# Shaping an antibody against the copper chaperone CopZ

A methionine on a β-strand offered a flexible, nonpolar side chain amid the serines and threonine of this site. The target was the copper chaperone CopZ from Eubacteriales, and the binder was an antibody Fv. All structures and outcomes here were predicted by computation, not measured.

Target sequence: MVEAKNSVSMSTRVGGLSDEGGKKEIEHNLMQVDGVQDVQVSLDEKKVTVNFDQTVISNDYILRTLNSLGYSPYIEY

Starting design: VH: QVQLQESGPGLVKPSETLSLTCTVSGFSLADYQVHWVRQAPGKGLEWLGVIFGGVTEIYNTPFTSRLTISVDTSKNQFSLKLSSVTAADTAVYYCARGVKNAFDHWGQGTLVTVSS VL: EIVLTQSPDFQSVTPKEKVTITCRASQSVDSKLHWYQQKPDQSPKLLIKHASTLDSGIPSRFSGSGSGTDFTLTINSLEAEDAATYYCQQSKLYSLTFGQGTKLEIK

Computed backbone of the complex, before any changes:
């Protein structure tokens, strides 16, 4: 029995996230991606946490998906 | 020239939060991966997590509930906070720069002892 | 998680000998396997990246080979200064993992 645990948790701060509409958009769209297992969005921290199967998708793919939805990662001053 | 240097208290009491800072020079935290790695006395190396692009964090699975890595790009510093420490968290803590997740530059390491 | 198992755990060696250290991965890491040297009371130092590429400034007596699950670090003519602990590390999958280490001592 192979019991490799391939799940990983990634958190990233994003721009463009300001309200419940954005939170729901991120949650809905990321949960449709093959390999994504869970999505948590914090409006207060402007942070998206994604648990995913890294043998199915990459962290880079998830970051590009967020960018294409208009929620690009950035450093806030 | 690339340099990394860890700083923080060497002694932390059980159940408290371990806090360390890594100060970097010779490169921008916005452009590189920076990692925390630790080594318990007489033991091997254990990867703790990475922050890259200054905003994206991935943690070693057993630490996801206790570990926070953060960055202050204006000071070229990044930090580690590890909550609810026990004696098992006694280790030398290293910060390291990554290129494609190979660690090409390391800090000198700082010993943190968890003891009453 | 990818487990890396090094062999041997410990080896006592004579200068000028050829030394071979192996690292076996629990699943393929392609060529995303790196080697570090750690001398007592020092930070690790990158020796070999991506299975076979020497890092800048590393003596040519060090070489790396392998792909997939089986990797080898070779020191062709051991110098006394090579007494250290050697670690492999994979970067194919998060969490990044290290082998348990191989300690080389001078006889």
């Amino acid at each position: 029995m192979v019991e490799a645990k391939n799940s990983v948790s990634m958190s990233t701060r994003v721009g463009g996230l300001s309200d419940e509409g954005g939170k729901k958009e991120i949650e809905h769209n990321l949960m449709q991606v093959d390999g994504v297992q869970d999505v948590q969005v914090s409006l207060d921290e402007k942070k998206v946490t994604v648990n995913f199967d890294q043998t199915v998708i990459s962290n880079d793919y998830i970051l590009r998906t967020l960018n294409s939805l208009g929620y690009s990662p950035y450093i806030e001053y | 020239q690339v340099q990394l240097q860890e700083s923080g208290p060497g002694l932390v009491k059980p159940s408290e939060t371990l806090s360390l800072t890594c100060t970097v020079s010779g490169f921008s935290l916005a452009d590189y991966q920076v990692h925390w790695v630790r080594q318990a006395p007489g033991k091997g190396l254990e990867w703790l997590g990475v922050i890259f692009g200054g905003v994206t964090e991935i943690y070693n699975t057993p630490f996801t509930s206790r570990l926070t890595i953060s960055v202050d790009t204006s000071k070229n510093q990044f930090s580690l906070k590890l909550s609810s420490v026990t004696a098992a968290d006694t280790a030398v803590y290293y910060c390291a720069r990554g290129v494609k997740n190979a660690f090409d530059h390391w800090g000198q390491g700082t010993l943190v002892t968890v003891s009453s | 998680e990818i487990v890396l198992t090094q062999s041997p755990d410990f080896q006592s060696v004579t200068p000028k000998e050829k030394v071979t250290i192996t690292c076996r991965a629990s699943q393929s890491v392609d060529s995303k396997l790196h080697w570090y040297q750690q001398k007592p009371d020092q930070s690790p130092k990158l020796l070999i990246k991506h299975a076979s590429t020497l890092d800048s400034g590393i003596p040519s007596r060090f070489s790396g080979s392998g792909s997939g699950t089986d990797f080898t670090l070779t020191i062709n003519s051991l110098e006394a200064e090579d007494a250290a602990t050697y670690y492999c590390q994979q970067s194919k999958l998060y969490s990044l993992t290290f082998g348990q280490g191989t300690k080389l001592e001078i006889k």

The prefixes H: and L: mark the binder's heavy and light chains, and unprefixed residues belong to the target. Numbering runs sequentially along each chain.

At the start, CDR-H2 lay along the strand bearing Met10, while CDR-L3 met Gln54 in a loop. Each round altered the best design so far, called the reference.

## Round 1: H:T56L + H:E57V

In CDR-H2, H:Thr56 rested against Met10 and Thr12 and hydrogen-bonded to the latter, while H:Glu57 paired backbones with Ser11. With H:T56L + H:E57V, the binder was predicted to bind less tightly. No reliable pose emerged. Losing the threonine hydroxyl may have mattered, but the two substitutions were not separated.

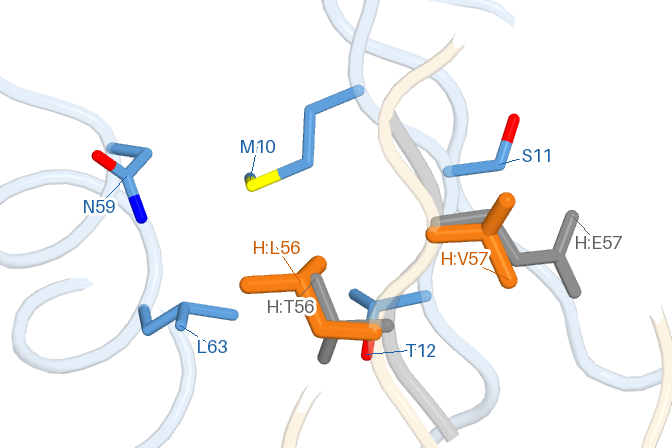
H:T56L + H:E57V is overlaid on the earlier pose near Met10, Ser11 and Thr12, with old side chains gray, new ones orange and target residues blue. The close-ups each come from a single predicted structure, whose polar contacts are dashed; only those that persist from model to model count as bonds in the text.

## Round 2: H:E57S + L:L93I

H:Glu57 held Ser11 through its backbone, and L:Leu93 in CDR-L3 leaned on Gln54. Where H:E57S + L:L93I was made, computed affinity slipped. The variant could not be placed with confidence. Serine retains the same backbone groups, so the earlier contacts offered no clear explanation.

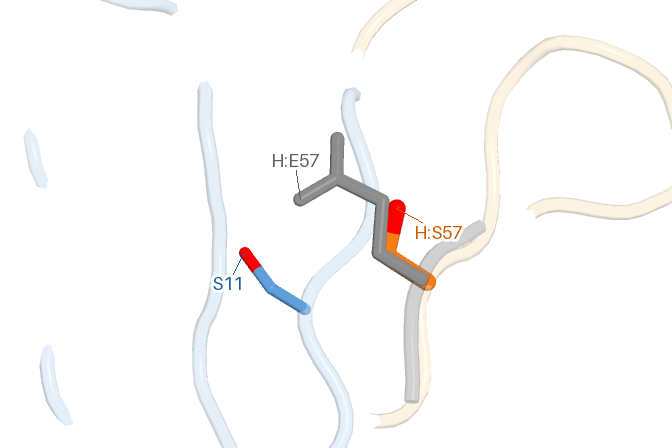
H:E57S is shown beside Ser11.

## Round 3: H:T56N

This substitution changed only the threonine touching Met10 and Thr12. In the H:T56N variant, modelled binding was weaker than in the reference, and the pose was uncertain. Asparagine can also form hydrogen bonds, which suggested that threonine's compact, β-branched shape mattered beyond its polarity.

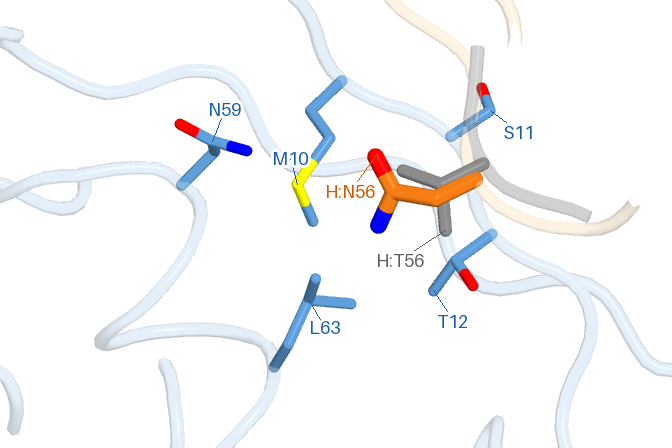
H:T56N is shown with Met10, Thr12 and Leu63.

## Round 4: H:T56Q + L:S95I

H:Thr56 sat against Met10 and Thr12, whereas L:Ser95 in CDR-L3 only grazed Gln54. With H:T56Q + L:S95I, the predicted grip loosened. No dependable structure resulted. Glutamine may have been too long for threonine's place, although the light-chain change could have contributed.

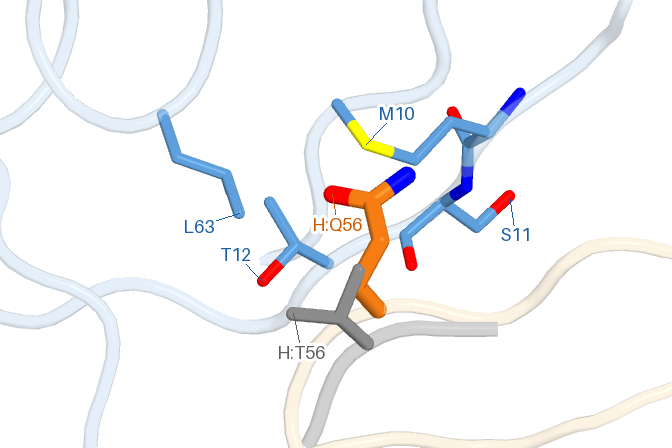
H:T56Q is overlaid on the earlier pose near Met10, Thr12 and Leu63.

## Round 5: L:Q27N + L:L93Y

L:Gln27 in CDR-L1 brushed Asn6, and L:Leu93 lay against Gln54. Where L:Q27N + L:L93Y was made, predicted affinity was roughly preserved, and the starting design remained the reference. L:Asn27 made no lasting contact, while L:Tyr93 took over the packing on Gln54. That position apparently had room for a ring.

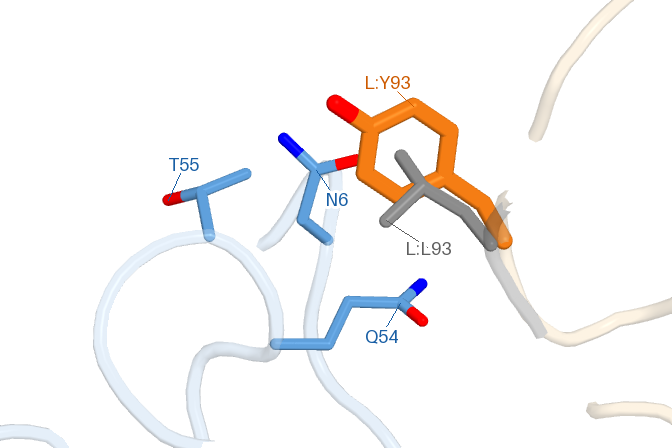
L:L93Y is shown with Asn6, Gln54 and Thr55.

## Round 6: H:G54E + L:L93Y

H:Gly54 in CDR-H2 scarcely reached Ile75, and L:Leu93 contacted Gln54. In the H:G54E + L:L93Y variant, computed binding was stronger, making it the new reference.

The backbone of H:Glu54 hydrogen-bonded to Arg13, and L:Tyr93 again met Gln54. Round 5 hinted that glutamate made the difference, perhaps helped by arginine's opposite charge, but it was not tested alone.

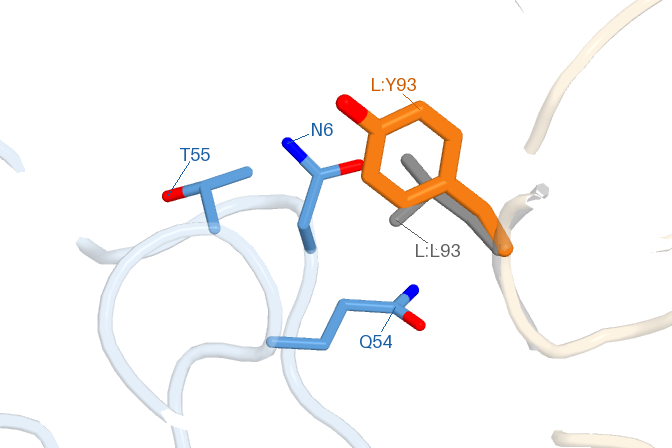
L:L93Y is shown near Asn6, Gln54 and Thr55.

## Round 7: H:V55D + L:Y94I

H:Val55 paired backbones with Arg13 and nestled against Arg13 and Tyr74. L:Tyr94 covered Val8, and its backbone hydrogen-bonded to Gln54. With H:V55D + L:Y94I, the binder was predicted to bind far less tightly. It had no convincing pose. Burying a charge at the valine's position, removing the ring from Val8, or both could have been responsible.

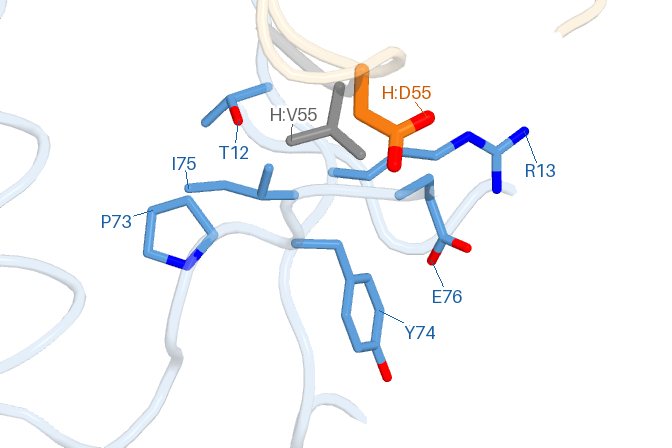
H:V55D is shown among Arg13, Tyr74 and Ile75.

## Round 8: H:E54L + L:Y94R

H:Glu54 bonded to Arg13 through its backbone, while L:Tyr94 engaged Val8 and Gln54. Where H:E54L + L:Y94R was made, modelled affinity fell sharply. The new contacts could not be established. Charged arginine was plausibly a poor partner for Val8, though the leucine may have shared the blame.

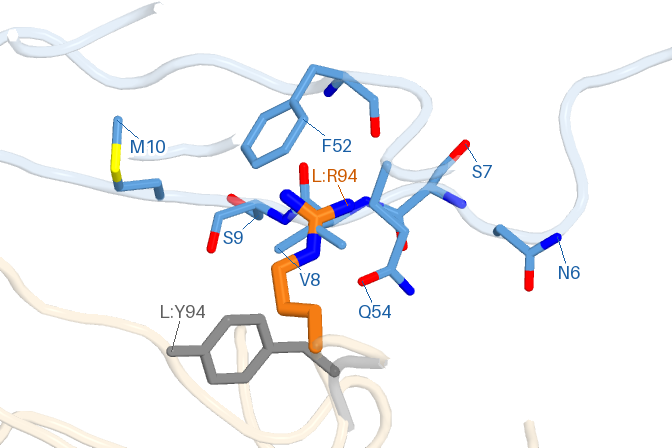
L:Y94R is overlaid on the earlier pose near Val8, Phe52 and Gln54.

## Round 9: H:T56N + H:I58Y

H:Thr56 now touched Leu63 as well as Met10 and Thr12, and H:Ile58 pressed against Met10 and Asn59. In the H:T56N + H:I58Y variant, predicted binding was much weaker than in the reference. No trustworthy pose was found. Asparagine had already been unfavorable alone, and a bulky tyrosine may have further disturbed the fit around Met10.

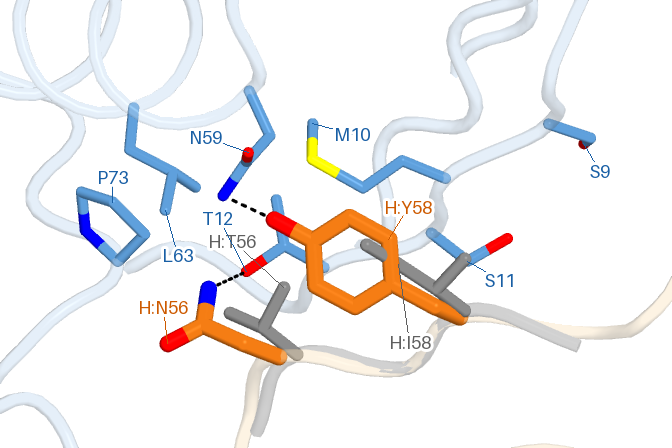
H:T56N + H:I58Y is shown with Met10, Thr12, Asn59 and Leu63.

## Round 10: H:Q33E + H:E54Y

H:Gln33 in CDR-H1 had no regular partner on the target, and H:Glu54 had its backbone bond to Arg13. With H:Q33E + H:E54Y, the binder was expected to bind more tightly, and both substitutions were carried forward.

H:Tyr54 lay against Glu76, while H:Glu33 made no persistent contact. H:Val55 also reached Tyr77, whose backbone formed a hydrogen bond with framework residue H:Thr73. Replacing an acid with a ring near Glu76 may have eased repulsion and added packing, but an indirect effect of H:Glu33 remained possible.

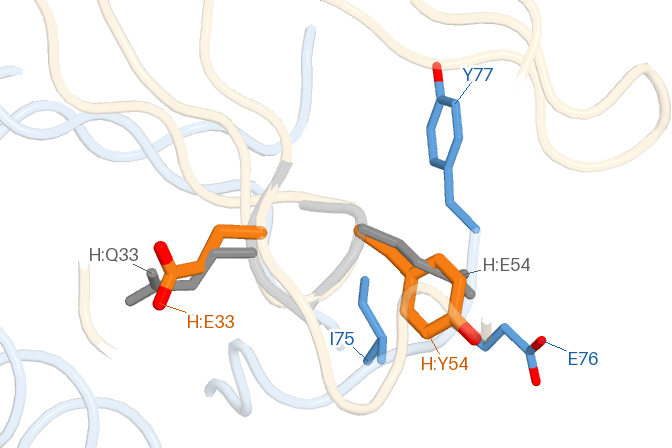
H:Q33E + H:E54Y is shown with Ile75, Glu76 and Tyr77.

## Round 11: H:G53N + L:Y93D

H:Gly53 in CDR-H2 skimmed Pro73 and Ile75, and L:Tyr93 rested on Gln54. Where H:G53N + L:Y93D was made, computed affinity declined.

H:Asn53 just reached Tyr74, and L:Asp93 still met Gln54. H:Tyr59 and H:Thr64 gained contacts with Ser9, but H:Val55 lost Ile75 and Tyr77, and H:Thr73 lost its bond to Tyr77. The binder seemed to have shifted away from the target's C-terminal stretch, possibly because CDR-H2 relied on glycine's flexibility.

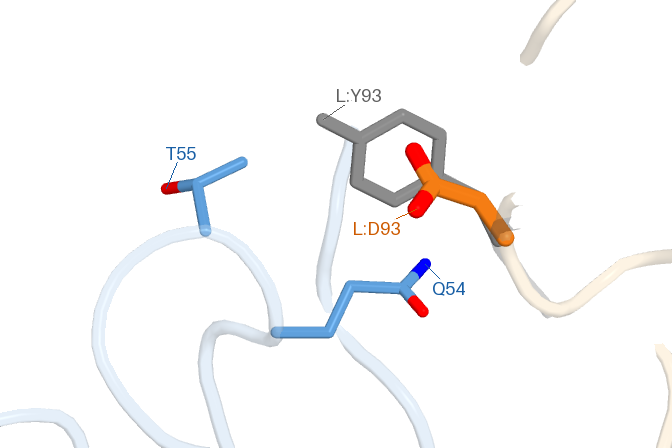
L:Y93D is shown beside Gln54 and Thr55.

## Round 12: L:Y94H

L:Tyr94 lay on Val8 and made a backbone hydrogen bond to Gln54. In the L:Y94H variant, modelled binding was far weaker than in the reference, and the pose was unresolved. Histidine is aromatic but smaller and more polar, so the site probably favored tyrosine's broad ring. The earlier isoleucine and arginine variants fitted that reading.

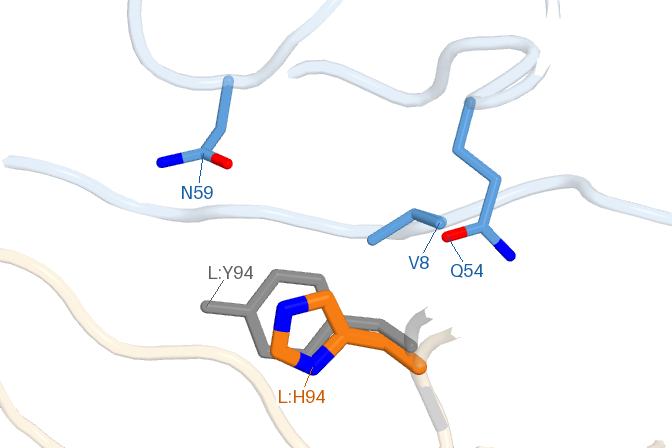
L:Y94H is shown with Val8, Gln54 and Asn59.

## Round 13: H:Y54M + H:T56Q

H:Tyr54 contacted Glu76, and H:Thr56 fitted among Met10, Thr12 and Leu63. With H:Y54M + H:T56Q, the predicted hold was much looser. No reliable arrangement emerged. As in round 4, glutamine may have suited the threonine's niche poorly, and losing the ring could have added to the cost.

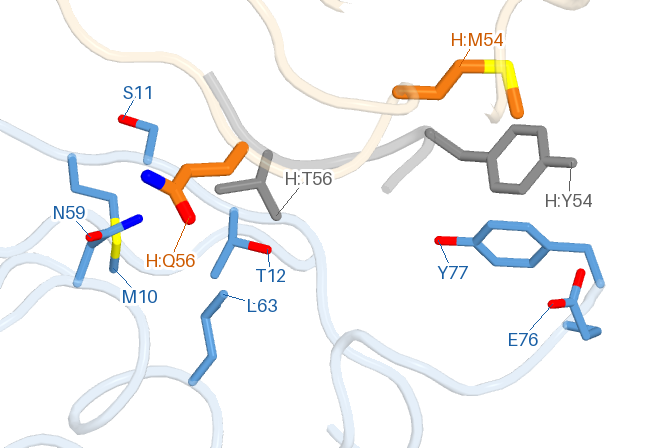
H:Y54M + H:T56Q is shown with Met10, Thr12, Leu63 and Glu76.

## Round 14: H:V34W + H:K100D

Neither H:Val34 in CDR-H1 nor H:Lys100 in CDR-H3 touched the target consistently. Where H:V34W + H:K100D was made, predicted affinity climbed, and this variant became the reference.

Neither new residue made a stable contact, and H:Val55 and H:Thr73 lost theirs with Tyr77. The contacts therefore did not explain the gain. A change in loop support or overall charge was one possibility.

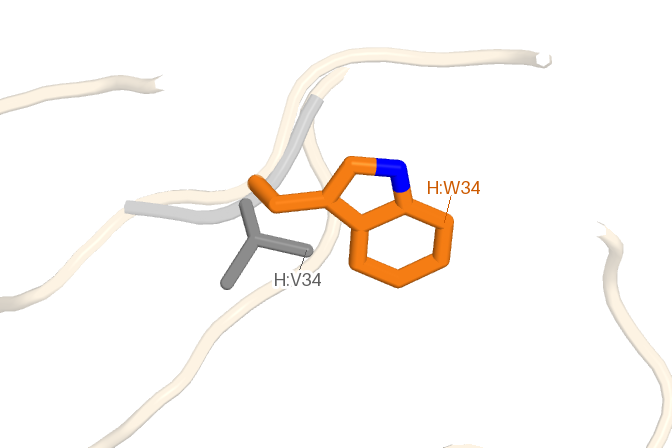
H:V34W is shown, with no target residue near enough to draw.

## Round 15: H:Y54D + H:I58Y

H:Tyr54 now leaned on Ile75, and H:Ile58 on Met10 and Asn59. In the H:Y54D + H:I58Y variant, computed binding was far weaker than in the reference. Its placement was uncertain. This second large loss involving H:I58Y suggested crowding near Met10, though trading a ring for a charge beside Ile75 could also have hurt.

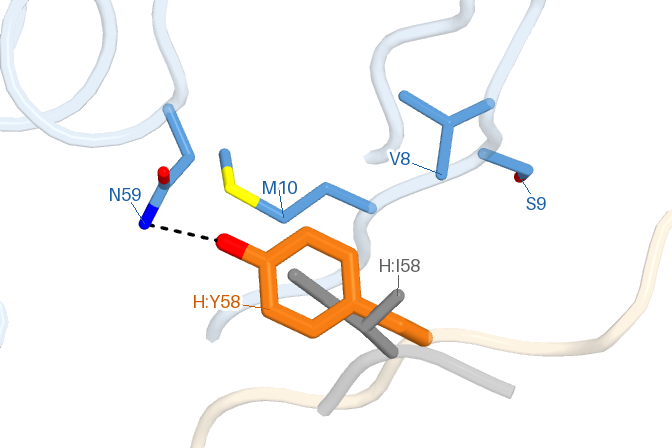
H:I58Y is shown with Val8, Ser9, Met10 and Asn59.

## Round 16: H:Y59R

H:Tyr59 in CDR-H2 made only glancing contact with Ser9. With H:Y59R, the binder was predicted to bind more tightly, and the substitution was kept. H:Arg59 hydrogen-bonded to Ser11, and H:Thr73 settled against Tyr77. Arginine's long, flexible side chain probably reached a polar partner that the rigid ring could not.

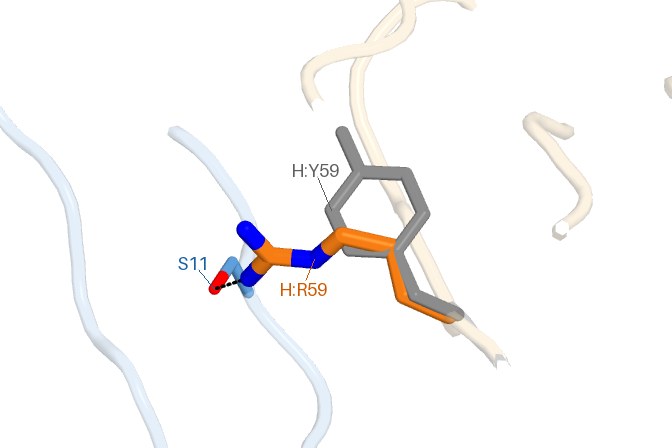
H:Y59R is shown beside Ser11.

## The final design

Round 16 gave the best design, with a confidently modelled interface and far better predicted binding than the start. It carried H:Q33E + H:V34W + H:G54Y + H:Y59R + H:K100D + L:L93Y.

Final sequence: VH: QVQLQESGPGLVKPSETLSLTCTVSGFSLADYEWHWVRQAPGKGLEWLGVIFGYVTEIRNTPFTSRLTISVDTSKNQFSLKLSSVTAADTAVYYCARGVDNAFDHWGQGTLVTVSS VL: EIVLTQSPDFQSVTPKEKVTITCRASQSVDSKLHWYQQKPDQSPKLLIKHASTLDSGIPSRFSGSGSGTDFTLTINSLEAEDAATYYCQQSKYYSLTFGQGTKLEIK

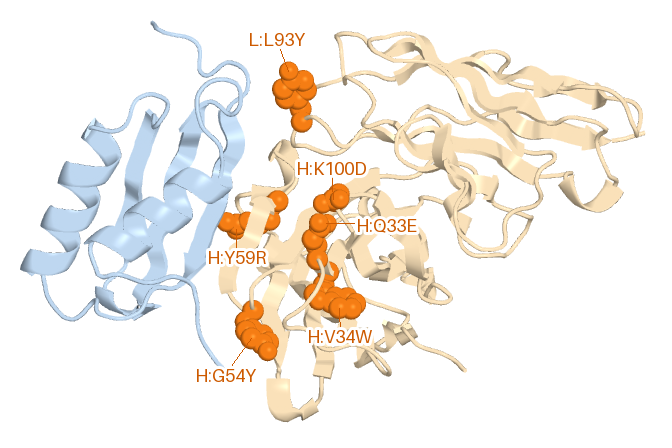
The final complex shows the target in pale blue and the binder in pale orange, with side chains that differ from the start as orange spheres.

## What CopZ wanted from a binder

The predictions favored a CDR-H2 running along the Met10 strand, with H:Glu57 pairing backbones with Ser11. Compact, β-branched side chains did the central packing: H:Val55 on Arg13 and Ile75, H:Thr56 on Met10, Thr12 and Leu63, and H:Ile58 on Met10 and Asn59. Aromatic rings surrounded them, with H:Phe52 on Leu63, H:Tyr54 on Tyr77, L:Tyr93 on Gln54 and L:Tyr94 on Val8.

Single substitutions gave the clearest predicted preferences: threonine at H:56 for its apparent fit and its hydrogen bond to Thr12, tyrosine at L:94, and arginine at H:59 to reach Ser11. Position L:93 seemed to accept either leucine or tyrosine.

The predictions argued against enlarging H:Thr56 or replacing L:Tyr94. On the weaker evidence of paired changes, they also disfavored aspartate at H:55, a bulky ring at H:58 and the loss of H:Gly53.